Q: The target is the secretion system C-terminal sorting domain-containing protein from Phaeodactylibacter.

Target sequence: MKHTLPLLFLLLATFSLSASTGLENNIEPFPPYTVASTPADLKVYPNPAVDYISLTEAQGVTEITVFNLVGRAMKRFQLDYAKQQFYVGDLPKGMYLVQIKGSNDNVLTTQRLHKQ

Starting minibinder: EFMPVSERHRLLVEILEENPDRRLEIMEQYIRNLEEAGGEPGEIGRQILAAGREIPAKYYLPEYLQ

The predicted pose of the binder on its target:
Amino acid sequence: MKHTLPLLFLLLATFSLSASTGLENNIEPFPPYTVASTPADLKVYPNPAVDYISLTEAQGVTEITVFNLVGRAMKRFQLDYAKQQFYVGDLPKGMYLVQIKGSNDNVLTTQRLHKQ
Amino acid sequence: EFMPVSERHRLLVEILEENPDRRLEIMEQYIRNLEEAGGEPGEIGRQILAAGREIPAKYYLPEYLQ
């Protein structure tokens, strides 16, 4: 049995959940977490941003993390009921990923942010 | 936290394609972020940083970045 490792590749193919998301045909331009129900899509604004960002709907959101282009967390915000704006003015100009989490540490969406 | 290499490169290519007017700026940021995280840019990445010129998107493929 000299070709055993190709069969392990087939096991990855039976990894059906990765096959559906593993199509990776547009890594998360529309995250499946967005329920089509009541709130407007969770969006980070303004984009481009200068000093602050906000969310269009904060219900259910517990945490916002801003990652740089190699995935290093640059800012992390816990959403207490009073916060409506999140300071990013100390971030260098550039592109970032904004990960928005809800209850139970579930990622709701990840969006691109252009910081000026 | 530091993304795995394959995810970083896939994301980078997507961002470059979404922003064709800012490719050099985005590549400069990527290289800087990589170096700050302890990574080393590849030869093409160093040339991009030094040249300051727009380079066609096909040269931003993962095999040219590391």

All structures and binding outcomes here are computed predictions, not measurements.

The first mutant changes the binder with I15V, R22P and Y30I. I15 in helix 1 touches target M95, loop residue R22 hydrogen-bonds to target H114, and Y30 in helix 2 rests against target L69 and V70. What happens?

A: Predicted affinity is much lower, with no reliable binding arrangement. Smaller side chains may loosen the packing, and proline cannot supply arginine's hydrogen bond. The starting design remains the incumbent, the best so far.

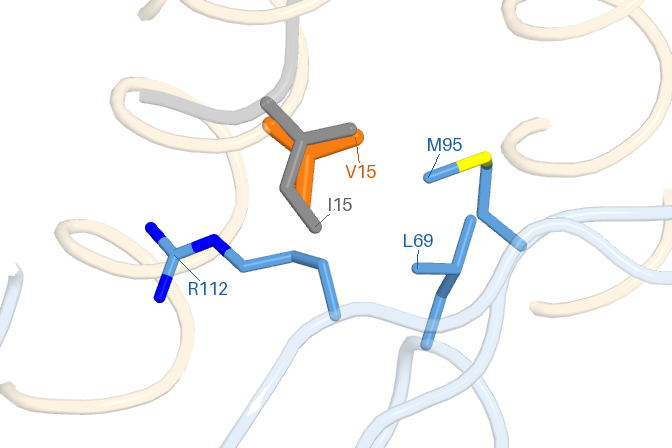
I15V overlaid on the earlier pose near target L69, M95 and R112, with the old side chain gray, the new orange and target residues blue. Only one of the repeated predictions is pictured each time, with dashes for its possible hydrogen bonds; a bond that most other predictions lack is treated as absent in the text.

Q: What about Q29S alone? In helix 2, Q29 lies against target L69, G94 and M95, hydrogen-bonding to the M95 backbone.

A: It is expected to hurt. Serine only grazes that patch, probably too short for the bond. The binder shifts, its R32 bonding to the target K93 backbone while its I15 leaves target M95.

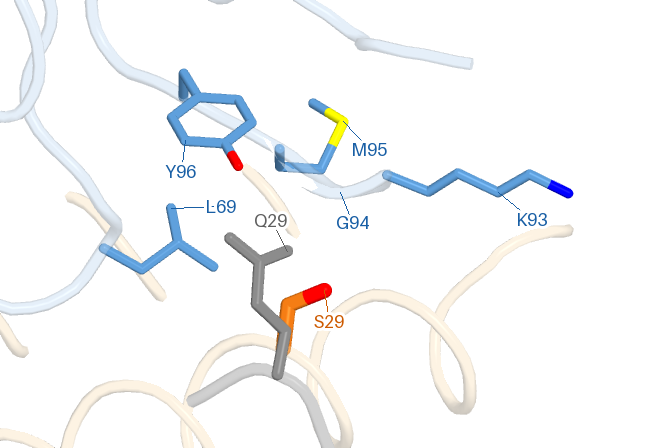
Q29S beside target L69, G94 and M95.

Q: And E1T, M3E and E14Y? In the opening loop, E1 brushes target G71 to A73, while M3 touches target G71 and bonds backbone to backbone with V70. E14 in helix 1 forms a salt bridge with target R112.

A: This mutant is far less likely to bind, by the model, and its placement is uncertain. Losing the salt bridge or putting a charge at position 3 could be responsible.

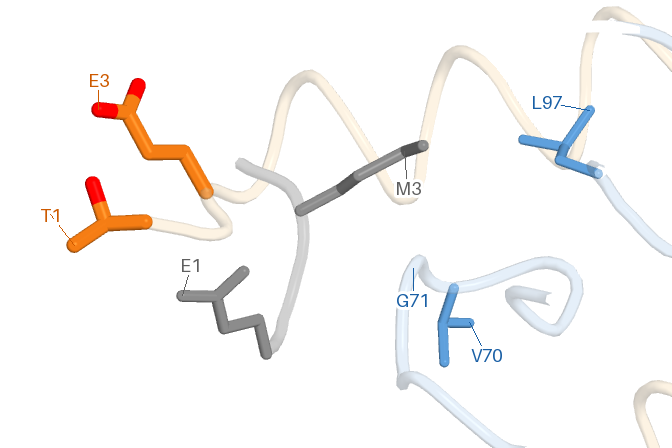
M3E and E1T overlaid on the earlier pose near target V70, G71 and L97.

Q: How do E1D, E14R and R22W fare, replacing residues beside target A73, R112 and H114 respectively?

A: The set is computed to be unfavorable. D1 gains a salt bridge to target R76 and W22 lies on target H114, but the binder shifts and R14 meets target Y33. Repulsion from target R112 may outweigh the gain.

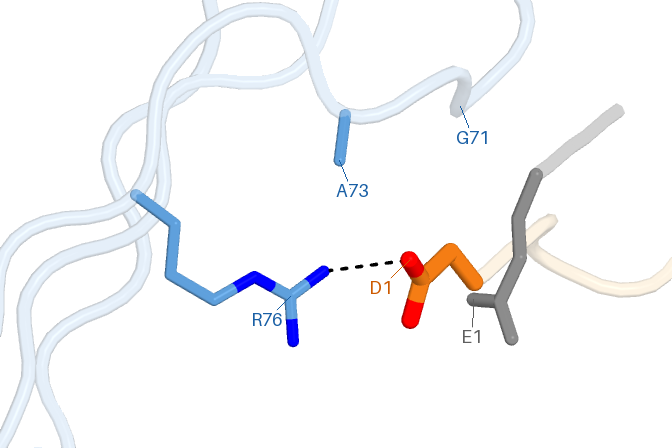
E1D near target G71, A73 and R76.

Q: Next are E1L, R10L, L11A and N33H. E1 skims the target and R10 has no stable partner. L11 in helix 1 touches target L97, while N33 in helix 2 contacts target N68 and V70 and hydrogen-bonds to the L69 backbone.

A: They are expected to hurt badly, and no dependable complex emerges. Alanine offers less hydrophobic surface, and histidine may misalign the backbone bond.

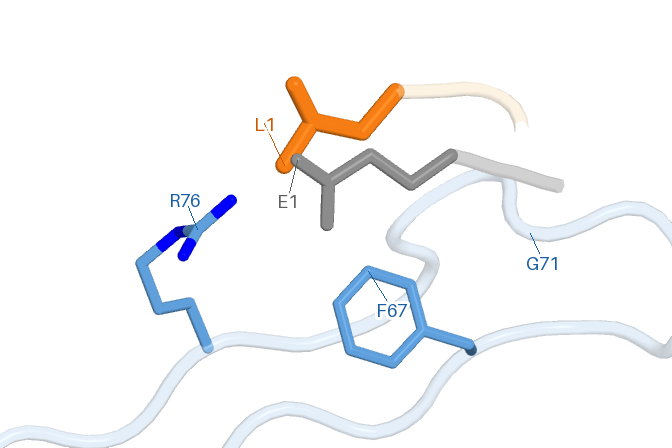
E1L near target F67, G71 and R76.

Q: What of E1D, R8A, H9K and L11F? E1 skims target A73. In helix 1, R8 touches target V70, H9 has no regular partner, and L11 meets target L97.

A: Predicted affinity is higher, making this the incumbent. D1 pairs with target R76 and bonds backbone to backbone with A73, while F11 spreads across target L97, T110 and R112. Binder I26 loosens from target M95. An anchored loop and a broad ring plausibly help, though neither is tested alone.

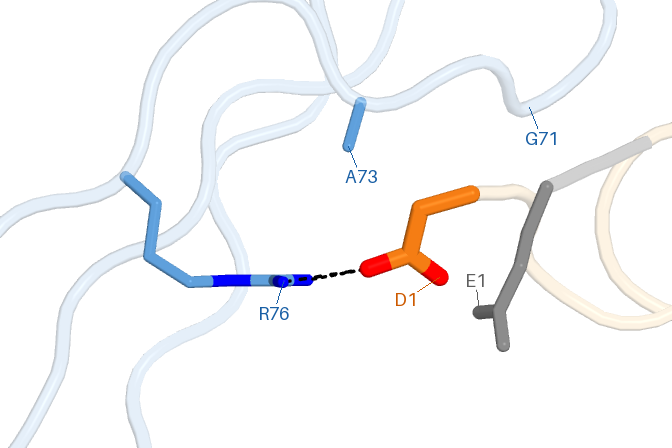
E1D beside target G71, A73 and R76.

Q: On that incumbent, consider F11S, L12Q, E14D and I26L. F11 covers target L97, T110 and R112, L12 touches target L69, E14 pairs with target R112, and I26 grazes target L69 and M95.

A: The combination is computed to be strongly unfavorable, without a trustworthy pose. Polar residues at 11 and 12 probably weaken helix 1's hydrophobic face.

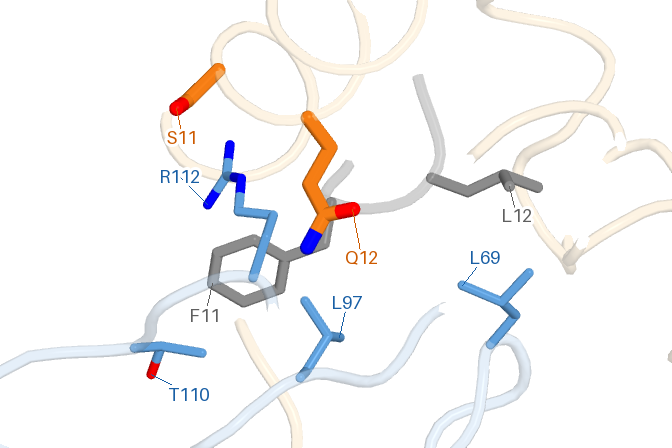
F11S and L12Q overlaid on the earlier pose near target L69, L97, T110 and R112.

Q: And F2Y, E18Y, Q29Y and N33Q? Loop residue F2 lies on target G71 and R72, E18 in helix 1 pairs with target R112, and Q29 and N33 bond to the target backbone.

A: Binding is much less likely, by the model, which cannot place the binder reliably. Removing an acid and disturbing the helix 2 hydrogen bonds may both contribute.

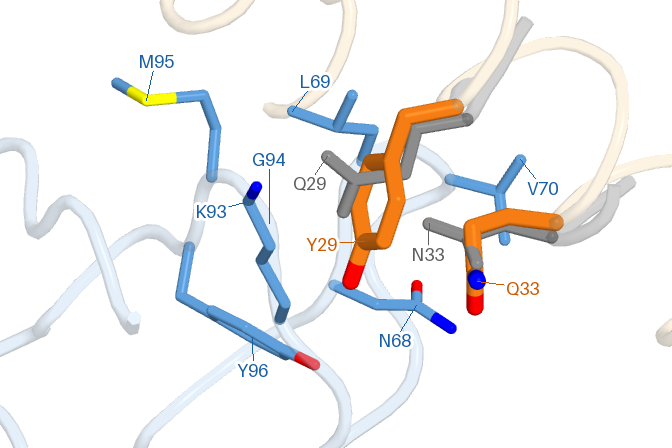
Q29Y and N33Q overlaid on the earlier pose near target N68, L69, G94 and M95.

Q: What about M3L, F11Y, R22M and E25D? M3 now touches target F67, G71 and L97, F11 covers target L97, T110 and R112, R22 bonds to target H114, and E25 in helix 2 brushes target K93.

A: Predicted affinity is about unchanged, so the incumbent stays. L3 keeps a backbone bond to target G71 but loses L97, Y11 loses target R112, and M22 touches target H114 without bonding. These similarly sized replacements seem to preserve enough packing.

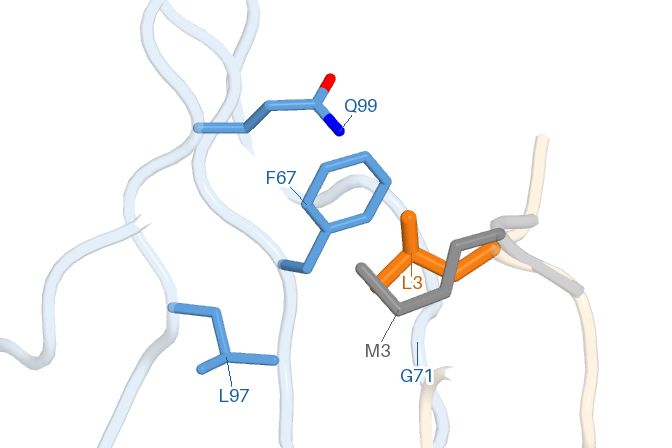
M3L near target F67, G71, L97 and Q99, with the old binder overlaid on the new pose.

Q: How about F2Y, E14D, Y30I and N33W? F2 touches target G71 and R72, E14 pairs with target R112, and Y30 and N33 share the target's N68 to V70 stretch.

A: They are expected to hurt greatly. Y2 and D14 keep those partners, but I30 scarcely reaches its own. W33 extends to target M74, P92 and Y96 while losing the L69 backbone bond, suggesting that bulk cannot replace a precise fit.

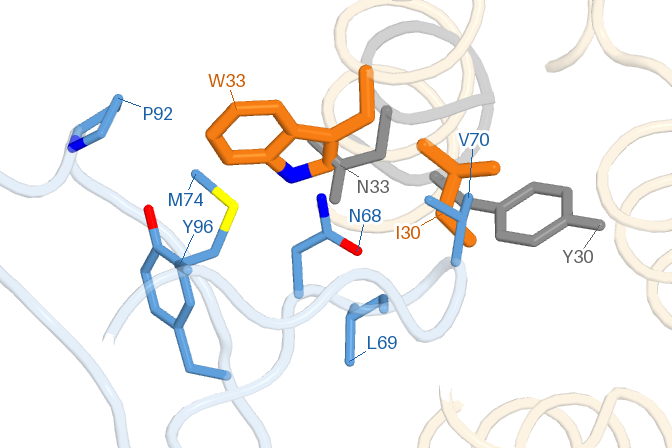
N33W and Y30I near target N68, L69, V70, M74, P92 and Y96.

Q: What does G39D do, at a loop position with no lasting target contact?

A: It is computed to be favorable and joins the incumbent. D39 has no stable partner either, but binder E40 gains a salt bridge to target R72, and binder I48 meets target V70. The effect seems indirect, perhaps through a reshaped loop.

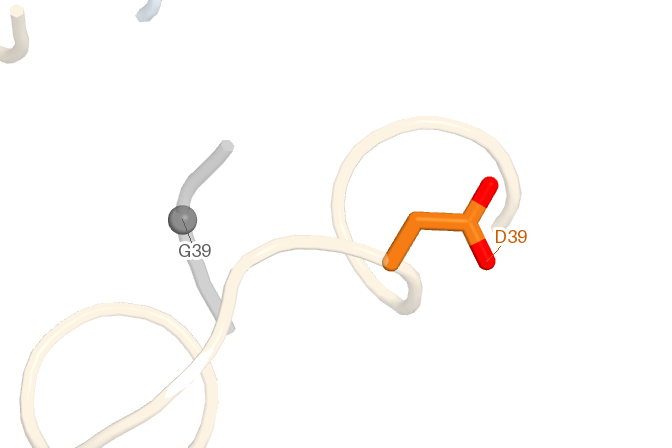
G39D, with the old binder overlaid on the new pose and no target residue close enough to draw.

Q: Next come I26T, Q29F and A37R in helix 2, with I48R in helix 3. I26 touches target M95, Q29 bonds to its backbone, A37 grazes target V70 and R72, and I48 contacts target V70.

A: Predicted affinity is far lower. F29 lies along target K93 to M95 without the bond, T26 and R48 lose their packing, and R37 meets target V70. Binder E40 loses target R72, possibly because of the added positive charges.

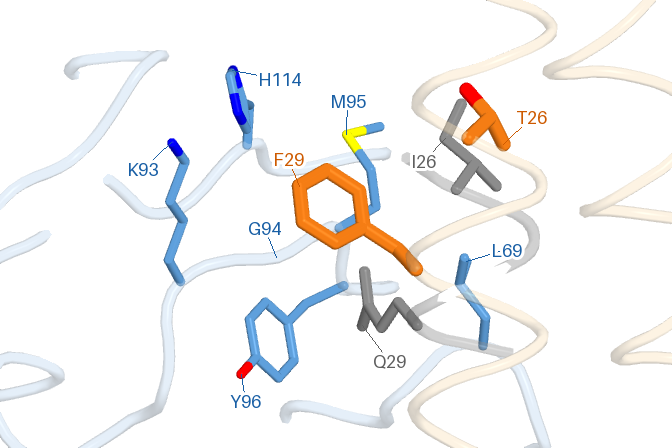
Q29F and I26T near target L69, K93, G94 and M95.

Q: And F2E, M3I, R22V and I48S? F2 touches target G71 and R72, M3 target F67, G71 and L97, R22 target H114, and I48 target V70.

A: This mutant is much less likely to bind, by the model. E2 makes only glancing contact, I3 loses target L97, and V22 and S48 disengage. Binder D1 also loses its backbone bond, so attachment probably weakens in several places.

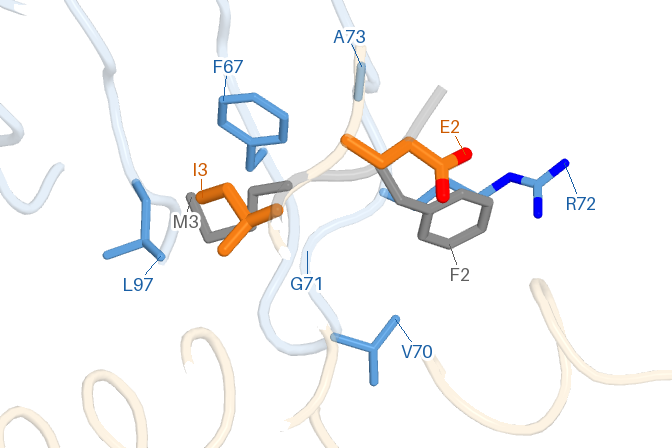
M3I and F2E near target F67, G71, R72 and L97.

Q: What about D1S, E14A, R22P and Y30W? D1 and E14 pair with target R76 and R112 respectively, R22 bonds to target H114, and Y30 rests on target L69 and V70.

A: Together they are computed to be very unfavorable, leaving no convincing pose. Lost salt bridges are a plausible cause, though proline or tryptophan could also disturb the fit.

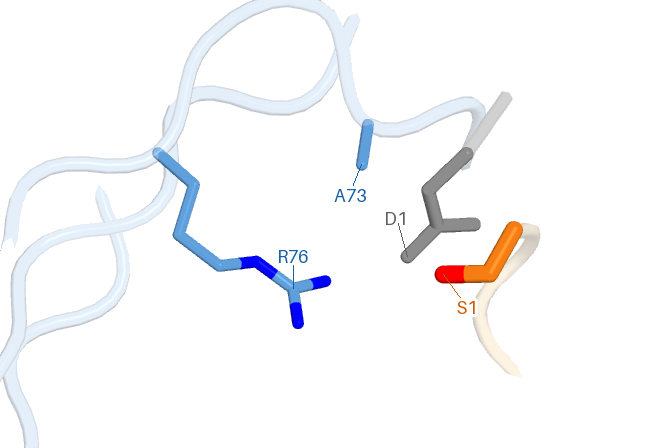
D1S beside target A73 and R76.

Q: Consider F11Y, E36L and L49R. F11 covers target L97, T110 and R112, E36 in helix 2 skims target N68 and R72, and L49 in helix 3 has no consistent contact.

A: These are expected to help, and the mutant becomes the incumbent. Y11 keeps the ring's contacts and hydrogen-bonds to target T110, while L36 only brushes target R72 and R49 stays free. Binder L12 and I48 lose their packing. The new bond may contribute, but the earlier F11Y mutant lacks it and shows no predicted gain, so context probably matters.

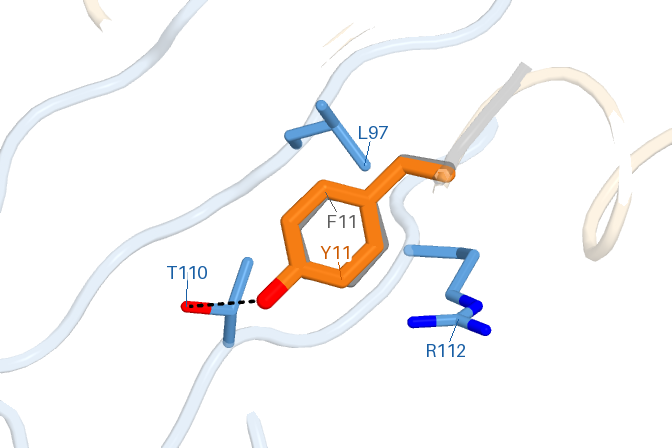
F11Y against target L97, T110 and R112.

Q: What follows from Y11L, I15L, N19Y and A37R? Y11 bonds to target T110, I15 touches target M95 and R112, loop residue N19 grazes target M95, and A37 brushes target R72.

A: Predicted affinity is sharply lower, although L15, Y19 and R37 gain packing against target L69, M95 and V70 respectively. L11 retains only target L97, and binder R22 and E40 lose their polar links, losses that apparently dominate.

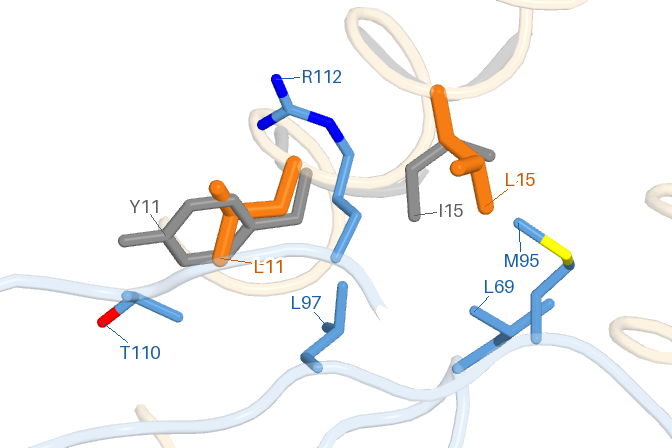
I15L and Y11L near target L69, M95, L97, T110 and R112.

Q: And A8W, I15V and N33W? A8 touches target V70, I15 meets target M95 and R112, and N33 bonds to the target L69 backbone.

A: Binding becomes far less likely, by the model, with no credible complex. The tryptophans may crowd the target loop around V70.

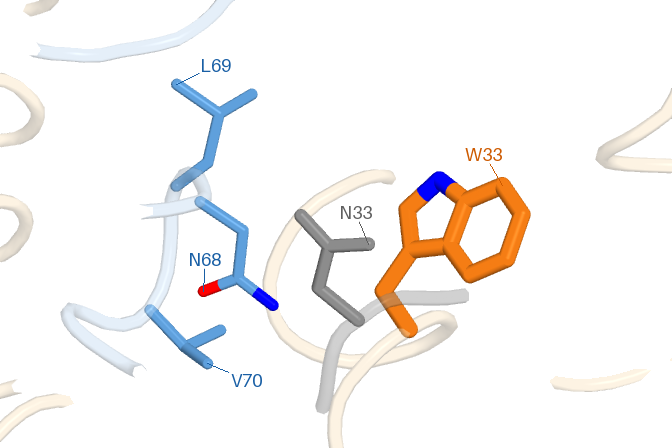
N33W overlaid on the earlier pose near target N68, L69 and V70.

Q: What about Y30L alone, replacing the ring against target L69 and V70?

A: It is expected to hurt severely. Leucine keeps both partners, so its own contacts do not explain this. Elsewhere, binder L12, I15 and N33 gain contacts while A8, R22 and Q29 lose some, suggesting that tyrosine helps position the wider interface.

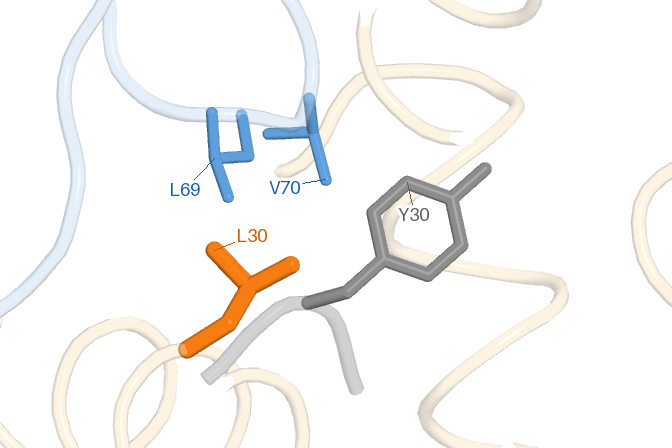
Y30L beside target L69 and V70.

Q: How do Q29V, N33S and L34Y fare? Q29 and N33 bond to the target backbone at M95 and L69, and L34 in helix 2 touches target V70.

A: They are computed to be highly unfavorable, and the binder's position is unresolved. Valine cannot make the side-chain bond, serine may fall short, and tyrosine may crowd target V70.

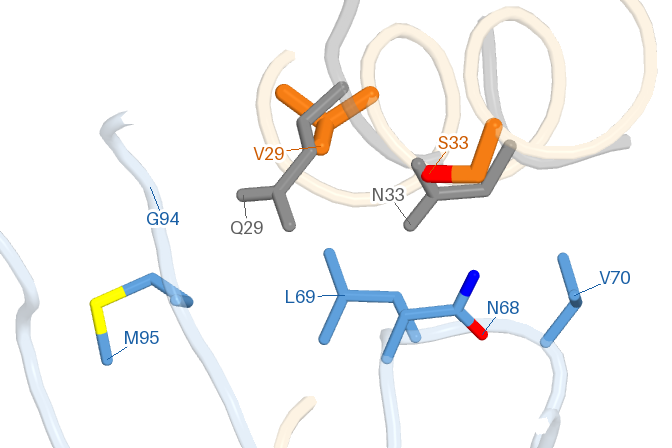
Q29V and N33S overlaid on the earlier pose near target N68, L69, V70, G94 and M95.

Q: Which design is best overall?

A: The incumbent carrying E1D, R8A, H9K, L11Y, E36L, G39D and L49R has a confidently modelled interface and much higher predicted affinity than the start.

Its sequence: DFMPVSEAKRYLVEILEENPDRRLEIMEQYIRNLELAGDEPGEIGRQIRAAGREIPAKYYLPEYLQ

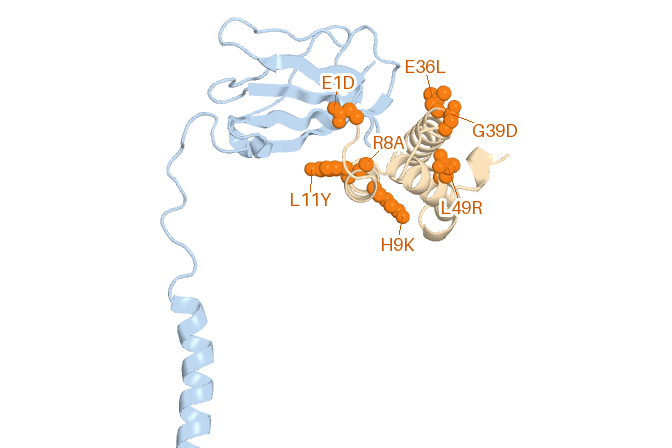
The final complex, with the target pale blue, the binder pale orange and side chains that differ from the start as orange spheres.

Q: What does this target want from a binder?

A: The predictions favor hydrophobic packing bordered by acids. Binder A8, Y30 and L34 gather around target L69 and V70, with tyrosine strongly preferred to leucine at 30. I15 covers target M95, and an aromatic residue at 11 spans target L97, T110 and R112. The amides of Q29 and N33 bond to the target backbone, while F2 and M3 lay the opening loop along target G71.

Acids face the target's arginines: D1 meets R76, E14 and E18 meet R112, and E40 meets R72, apparently aided by binder D39. Binder R22 contacts target H114, though methionine appears tolerated there.

The predictions argue against shrinking position 11, replacing the amides at 29 and 33, or removing those acids. Only Q29S, Y30L and G39D are tested alone, so the other preferences are inferred from contacts and combined mutations.